The target is a cupin type-2 domain-containing protein from Eubacteriales, and the binder is a nanobody, its residues numbered sequentially from 1.

Target sequence: MEIVNFLRQPAQIESVHGGEGLCRNCRVLGPESFDTPVRFLYYTVLPSGASFGEHTHGDDNEVYLVLEGSGLYSMNGEAASVEAGDVLINKPFAFHFLKNTGDSEMRVLVFEVYNR

Starting nanobody sequence, the first reference: QVQLVESGGGLVQAGGSLRLSCAASGRLDDNYVVGWFRQAPGKEREIVGAILISAGGTYYADSVRGRVTISRDYAQNTVYLQMNSLKPEDTAVYYCAAVRIRKILKFTDPEKYDYWGQGTQVTVSS

Folding the sequences together gives this model.
């Protein structure tokens, strides 16, 4: 049985994918915790105005779960305002980005599932 | 109201470079997208790329990815399209356009855009 409390894990203070500002970026679980093709689980706190810079992945899905806050998201030629409770699905090879456009912290869980 | 004026078009040899400018008169706040579109004779207007004003997030069409860069000068309220390694098939009238994001926006769709420049001609000779 593996139980990890992501609120009590150490975080790096860093730019995410060349985005604006510095985020608290916590690698909660790596591939060693999964028996299926889950690459990782991250918990990331974006201060107001911080962003995940535009980037792409390979043949995988990346999922953002917005736990708190609001922001601006884009993927594959679409953009949307997003809020807590939204689940954002980054398609394989899609360019995507996320910015905290609110006045408080945005809290996001991130996991990635690779094909095969 | 937002008014857009493109500049920087012209004639260039294949393999050359051009930088187009889109000067905005009026406020482009964080909720705007500026898109670059092009239309070749007999073709439909198509996306070249876009910039989300809020964070500088960019999008590029596959046909130009790796050859173009979109950037913004906040002080001059101007968006640039840098085009490198130009090919004869890049010959078109280039337009900048702007639209405000409200809920969900397909910013690759020219019909979604509220403000348009008059266009600038780019001609790439072989």
């Amino acid at each position: 049985m593996e139980i990890v409390n992501f609120l009590r894990q150490p975080a790096q203070i860093e730019s995410v994918h060349g985005g604006e500002g510095l985020c608290r970026n916590c690698r909660v679980l790596g591939p060693e915790s999964f028996d299926t093709p889950v690459r990782f689980l991250y918990y990331t706190v974006l201060p107001s105005g911080a962003s995940f810079g535009e980037h792409t992945h390979g043949d995988d899905n990346e999922v953002y779960l917005v736990l708190e806050g609001s922001g601006l998201y884009s993927m594959n030629g679409e953009a949307a305002s997003v809020e807590a409770g939204d689940v954002l699905i980054n398609k394989p090879f899609a360019f995507h980005f996320l910015k905290n456009t609110g006045d408080s912290e945005m809290r996001v869980l991130v996991f990635e599932v690779y094909n095969r | 109201q937002v008014q857009l004026v493109e500049s920087g078009g012209g004639l260039v040899q294949a393999g050359g470079s051009l930088r187009l400018s889109c000067a905005a008169s009026g406020r482009l706040d964080d909720n705007y997208v500026v898109g670059w579109f092009r239309q070749a004779p007999g073709k439909e207007r198509e996306i070249v790329g876009a910039i989300l004003i809020s964070a500088g997030g960019t999008y590029y069409a596959d046909s130009v990815r790796g050859r173009v860069t979109i950037s913004r000068d906040y002080a001059q309220n101007t968006v640039y399209l840098q085009m490198n390694s130009l090919k004869p098939e890049d010959t078109a009238v280039y337009y900048c356009a702007a639209v405000r994001i409200r809920k969900i926006l397909k910013f690759t769709d020219p019909e979604k855009y509220d403000y348009w420049g008059q266009g600038t001609q780019v001609t790439v000779s072989s």

Every structure and every binding outcome described here was computed from structural models; none was measured in a laboratory.

## Round 1: T58A

The first swap, T58A, replaced a threonine in the binder's second variable loop (CDR2) with alanine. The T58A variant's binding to the target was predicted to parallel that of the reference, so T58 stayed.

Neither version settled into a docked arrangement reliable enough to read contacts from, so the models cannot say what either side chain did at the interface. Alanine is smaller and lacks threonine's hydroxyl group. The even result suggests that neither the extra bulk nor the hydroxyl mattered much here.

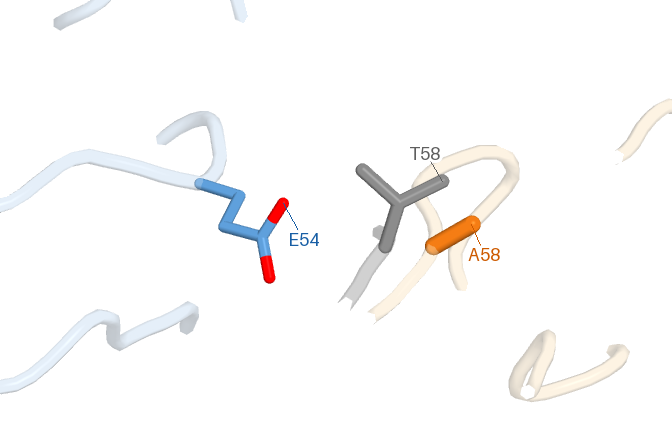
Close-up of T58A, with the old side chain in gray, the new one in orange and target residue E54 in blue. These views use one predicted model apiece and draw its polar contacts as dashes; the text goes by what most predictions agree on, which may be fewer bonds.

## Round 2: S54A + K103R

This round joined two swaps: S54A in CDR2 and K103R in the third variable loop (CDR3). Judged against the reference, the double variant's hold on the target was predicted to be firmer. Both swaps were carried forward, and the new reference had A54 and R103.

The interface could now be read. The backbone of A54 hydrogen-bonded to the target's K99. R103 did more: its backbone paired with the backbone of the target's S81, its side chain also hydrogen-bonded to the S81 backbone, and its positive charge formed a salt bridge with the target's D86. Arginine suits a spot beside an acidic residue, which may account for part of the gain. Since the old contacts were unreadable and the swaps came together, neither can be given the credit alone.

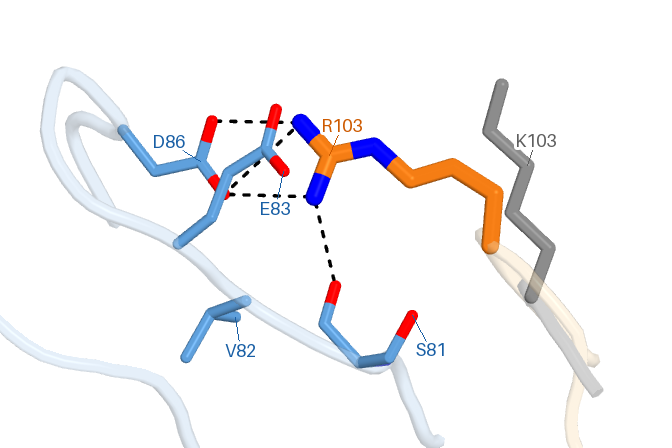
Close-up of K103R, with target residues S81, V82, E83 and D86.

## Round 3: F107W

F107W exchanged one aromatic residue in CDR3 for a larger one. Bearing this substitution, the binder was predicted to bind the target less strongly, and F107 was kept.

In the reference, F107 lay against the target's G77, E78 and A79, and its backbone hydrogen-bonded with that of G77. The tryptophan variant gave no dependable arrangement, so the fate of those contacts is unknown. Both side chains are aromatic, so size is the likelier issue: the bulkier ring system may not have fitted where phenylalanine did.

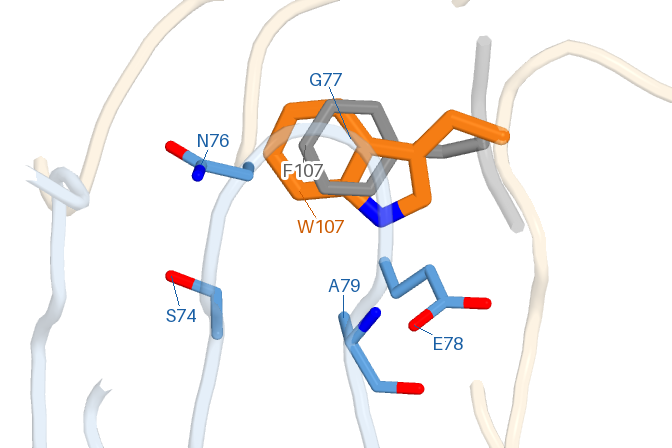
Close-up of F107W, with target residues S74, N76, G77, E78 and A79.

## Round 4: I101S

I101S put a small polar serine in place of a greasy isoleucine in CDR3. With I101S in place, predicted binding fell by a large margin, and I101 remained in the reference.

I101 had been nestled against the target's L72, A79 and A80, a largely nonpolar patch on its strands. No trustworthy placement emerged for the serine variant. A short side chain with a hydroxyl group offers such a patch little, which probably explains much of the loss.

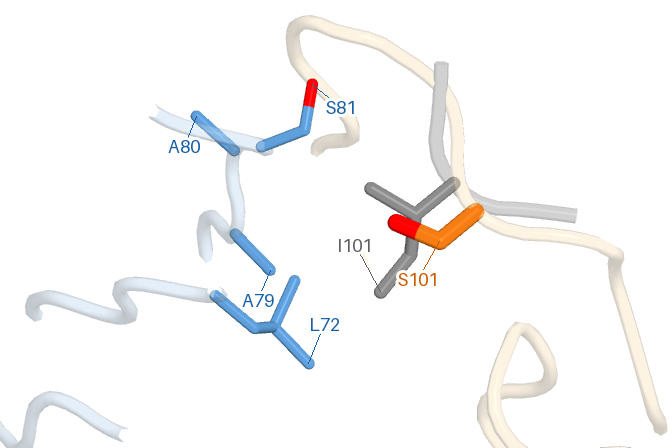
Close-up of I101S, with target residues L72, A79, A80 and S81.

## Round 5: L105F

L105F swapped a CDR3 leucine for the bulkier, aromatic phenylalanine. Once it was introduced, the predicted interaction between this binder and the target weakened, so L105 stayed.

The one contact seen for L105 ran through its backbone, which hydrogen-bonded with the backbone of the target's A79. The leucine side chain itself had no listed partner. With phenylalanine, the docked arrangement became unreliable. The added bulk may have disturbed the loop around that backbone bond, but the contacts do not show this directly.

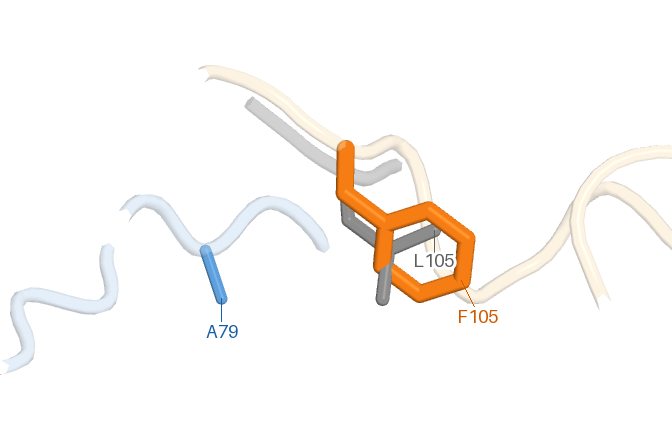
Close-up of L105F, with target residue A79.

## Round 6: R102P

R102P replaced a long, charged arginine in CDR3 with proline, whose side chain loops back onto its own backbone. The predictions had this swap improving recognition of the target, and by a large margin. P102 joined the reference.

R102 had touched the target only through its backbone, with a hydrogen bond to S81. P102 kept a backbone hydrogen bond to S81 and added one between the two backbones. Elsewhere, the binder's T108 lost its contact with the target's G77. Because the arginine side chain had no partner of its own, little was given up with it. Proline's stiffness may also have helped hold the loop in a useful shape.

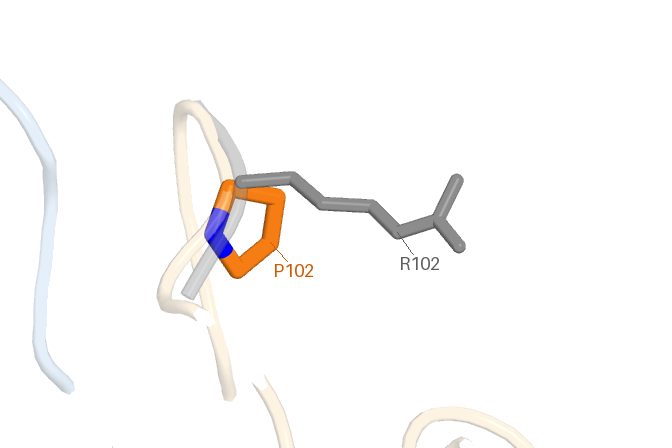
Close-up of R102P, where no target residue is close enough to be drawn.

## Round 7: T58F + R103K

Two swaps came together here: T58F in CDR2, bringing in a large aromatic ring, and R103K in CDR3, trading one positive charge for another. The double variant's predicted binding underperformed the reference, and neither swap was kept.

T58 had made only marginal contact with the target's E54, while F58 gained a backbone hydrogen bond to it. K103 retained every kind of contact R103 had made, including the salt bridge with the target's D86. The losses lay elsewhere: the binder's L52 came away from the target's L72, and P102 lost its backbone pairing with S81. Those losses fit the weaker result, but the pair cannot show which swap caused them.

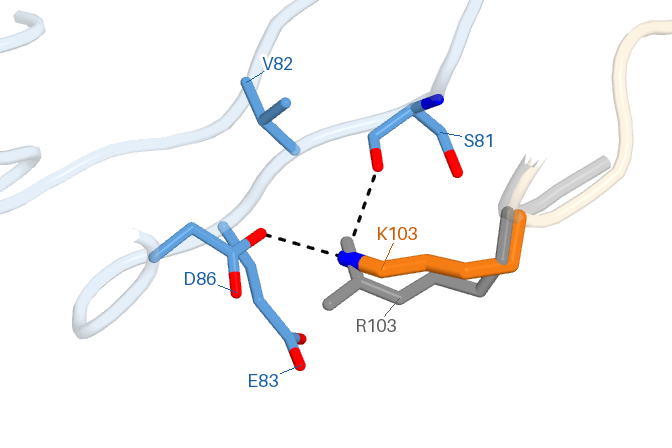
Close-up of R103K, with target residues S81, V82, E83 and D86.

## Round 8: K106R

K106R was another exchange of like charge in CDR3, lysine for arginine. Judged against the reference, the variant's hold on the target was predicted to be neither firmer nor looser, and K106 was retained.

K106 had rested against the target's E78. R106 did the same and added a salt bridge with that acidic residue, while the binder's L52 lost its contact with the target's L72. One plausible reading is that the charged contact gained and the greasy contact lost roughly cancelled out.

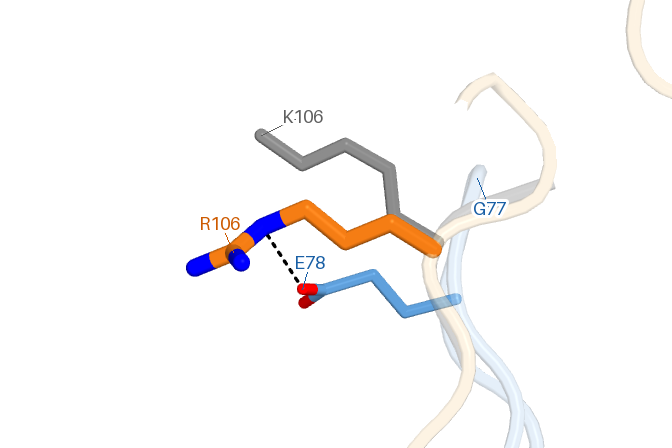
Close-up of K106R, with target residues G77 and E78.

## Round 9: I101V

I101V returned to the CDR3 position tested in round 4, this time shortening isoleucine to valine, which is still branched and greasy. Bearing this substitution, the binder was predicted to bind the target more strongly. V101 entered the reference.

V101 lay against the same three target residues as I101 had: L72, A79 and A80. The visible difference was in the first variable loop (CDR1), where the binder's N31 now touched the target's T101. Valine's slightly smaller size may have allowed a better fit, though the contacts at the swapped position do not themselves explain the gain.

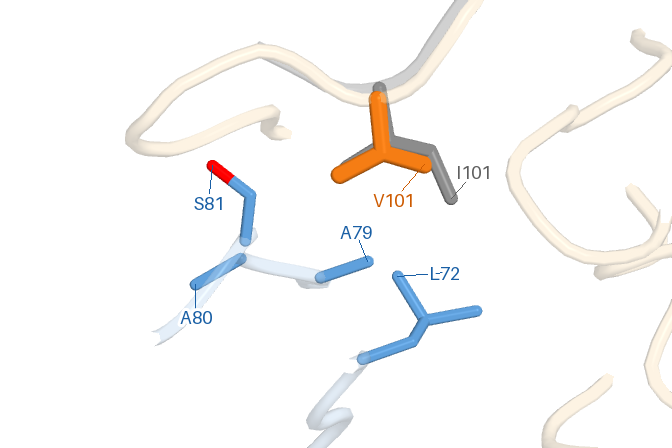
Close-up of I101V, with target residues L72, A79, A80 and S81.

## Round 10: G56R + R103Y

This pair placed an arginine at G56 in CDR2 and a tyrosine at R103 in CDR3. With both in place, predicted binding fell a long way, and the reference did not change.

G56 had made no steady contact with the target. R56 gained a backbone hydrogen bond to the target's E54, and the neighboring A55 moved against E54 as well. At 103, tyrosine kept only the backbone pairing with S81; the side chain's hydrogen bond to that residue and the salt bridge with D86 were gone. Tyrosine is normally uncharged, so it could not replace the salt bridge. That loss probably contributed, but G56R may have played a part too.

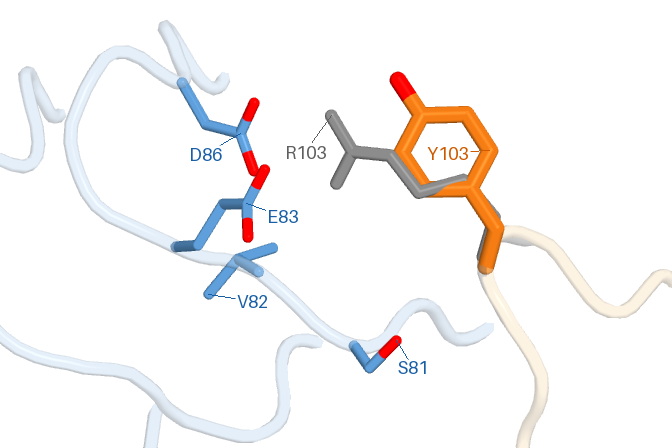
Close-up of R103Y, with target residues S81, V82, E83 and D86.

## Round 11: D30W + Y59A

D30W put a large aromatic residue in place of an acidic one in CDR1, while Y59A cut a CDR2 tyrosine down to alanine. Once the two were introduced, the predicted interaction between binder and target weakened, and both were dropped.

D30 had formed a salt bridge with the target's K99. W30 still lay against K99, but carried no negative charge to pair with it. Y59 had covered the target's G77, and A59 scarcely reached it. Each swap gave up something, so the loss cannot be divided between them.

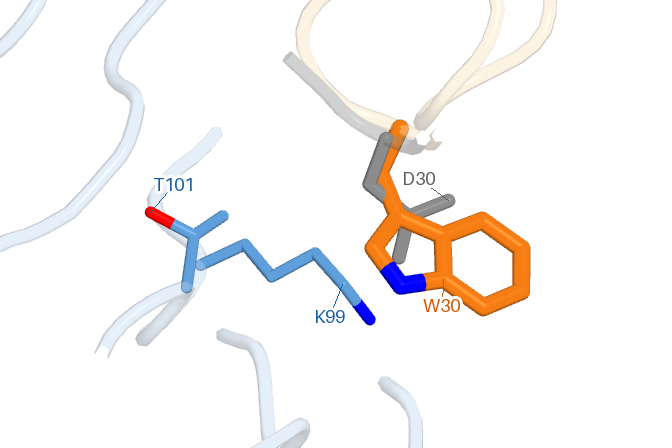
Close-up of D30W, with target residues K99 and T101.

## Round 12: A55P

A55P introduced a proline into CDR2, next to A54. The variant's predicted binding outperformed the reference, and P55 was carried forward.

A55 had no steady partner on the target. P55 rested against the target's E20, in a loop, and the binder's L52 gained contact with S74. Proline is larger than alanine and less flexible, so it may have both filled space and steadied the loop.

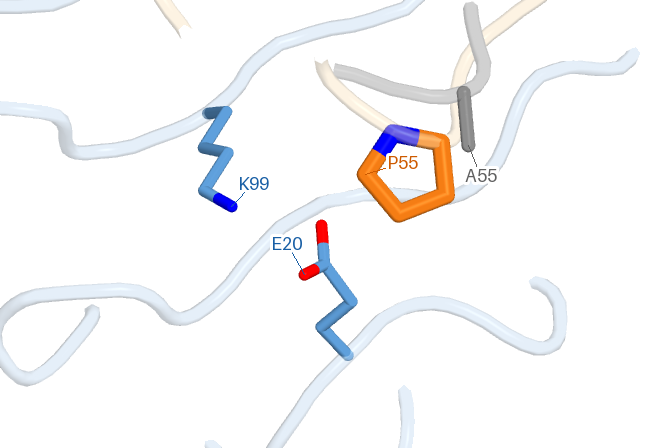
Close-up of A55P, with target residues E20 and K99.

## Round 13: A54L + R103E

This round paired A54L, a larger greasy residue in CDR2, with R103E, which reversed the charge in CDR3. Judged against the reference, the double variant's hold on the target was predicted to be much looser, and both swaps were set aside.

In the reference, A54 sat against the target's F97, and R103 held its hydrogen bonds to S81 and its salt bridge with D86. The variant yielded no dependable arrangement. Glutamate would bring a negative charge toward the acidic D86, a likely source of repulsion. Whether leucine was also too large at 54 cannot be separated from that.

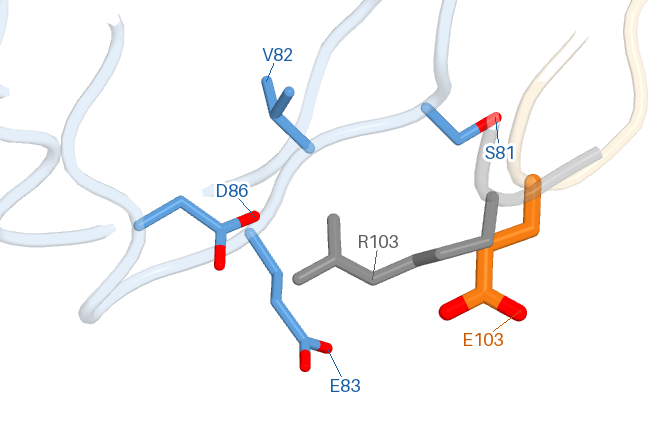
Close-up of R103E, with target residues S81, V82, E83 and D86.

## Round 14: N31I

N31I replaced a polar asparagine in CDR1 with a greasy isoleucine. With this swap, recognition of the target was predicted to deteriorate sharply, and N31 stayed.

N31 had both hydrogen-bonded to the target's T101 and rested against it. The isoleucine variant produced no reliable placement. Its side chain cannot form hydrogen bonds, so losing that link to T101 is a reasonable explanation.

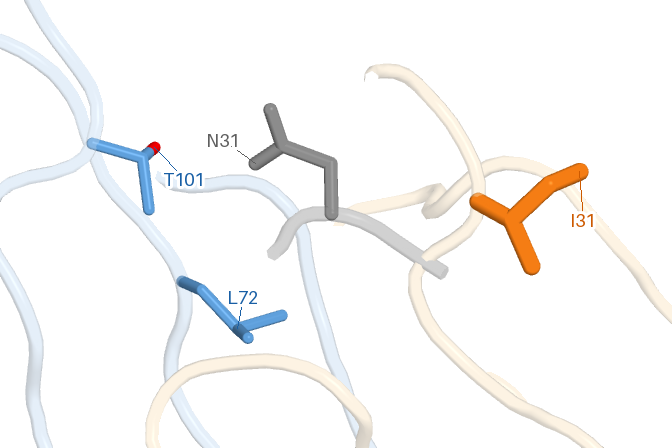
Close-up of N31I, the variant laid onto the earlier design's pose, with target residues L72 and T101.

## Round 15: D30S + V101I

D30S traded the CDR1 aspartate for a small, uncharged serine, and V101I reversed the swap adopted in round 9. Bearing both substitutions, the binder was predicted to bind the target far less strongly, so D30 and V101 remained.

D30 had a salt bridge with the target's K99, although it also sat near the like-charged E20. S30 made only slight contact with L72 and T101. I101 touched the same residues as V101, but N31 lost its contact with T101 and L52 its contact with S74. The missing salt bridge probably hurt, yet the swaps were not tested apart in this setting.

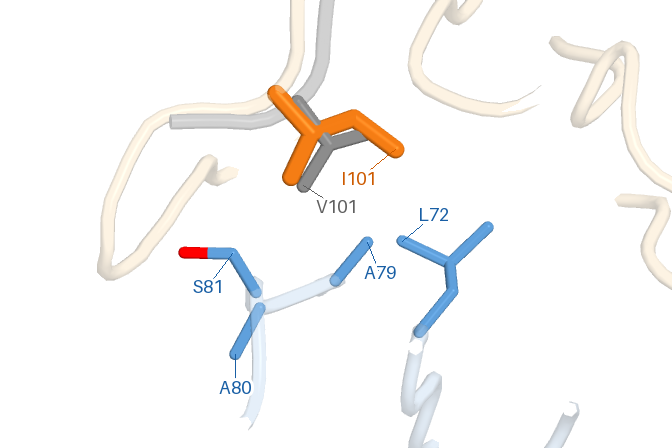
Close-up of V101I, with target residues L72, A79, A80 and S81.

## Round 16: R103G

R103G removed the whole side chain at position 103 and changed nothing else. The variant's predicted binding fell far short of the reference, and R103 was kept.

R103 had been joined to S81 through both backbone and side chain, and to D86 through its charge. No trustworthy arrangement was found for the glycine variant. Glycine has no side chain to make the charged contact, which likely explains much of the drop.

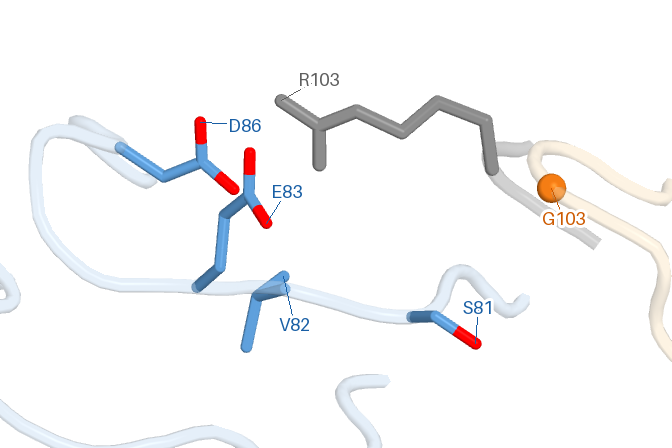
Close-up of R103G, with target residues S81, V82, E83 and D86.

## The design that came through

The best design was the round 12 reference, carrying S54A, A55P, I101V, R102P and K103R. It was predicted to bind far more strongly than the starting nanobody.

Final nanobody sequence: QVQLVESGGGLVQAGGSLRLSCAASGRLDDNYVVGWFRQAPGKEREIVGAILIAPGGTYYADSVRGRVTISRDYAQNTVYLQMNSLKPEDTAVYYCAAVRVPRILKFTDPEKYDYWGQGTQVTVSS

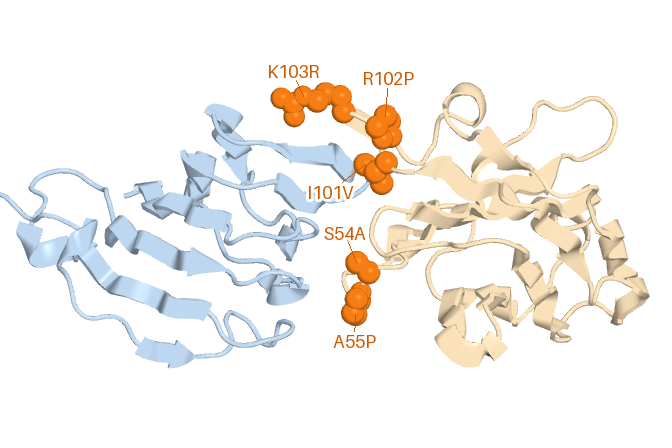
The whole final complex, with the target in pale blue, the binder in pale orange and the side chains that differ from the start shown as orange spheres.

## What this target wants from a binder

The predictions favor a CDR3 that runs along the target's strand residues around A79 to S81. Position 101 needs a branched, greasy side chain against L72, A79 and A80: valine did better than isoleucine, and serine did badly. Position 102 favors proline over arginine. Position 103 calls for arginine, near S81 and D86. Glycine alone was very costly there, while lysine, tyrosine and glutamate all lost in company with other swaps. Leucine at 105 and phenylalanine at 107 did better than the bulkier residues tried.

In CDR1, N31 should stay polar to meet T101. An acidic residue at 30 looks useful opposite K99, though both of its replacements were tested alongside other swaps. In CDR2, proline at 55 was favored over alanine. A small residue at 54 and tyrosine at 59 seem sensible, with the same caution. L52, never swapped, lay against L72, S74 and F97 in the final model.

Positions 58 and 106 tolerated T58A and K106R without predicted gain or loss. The main things to avoid are losing the positive charge at 103, placing polar groups against the greasy patch, and adding bulk at 105 or 107.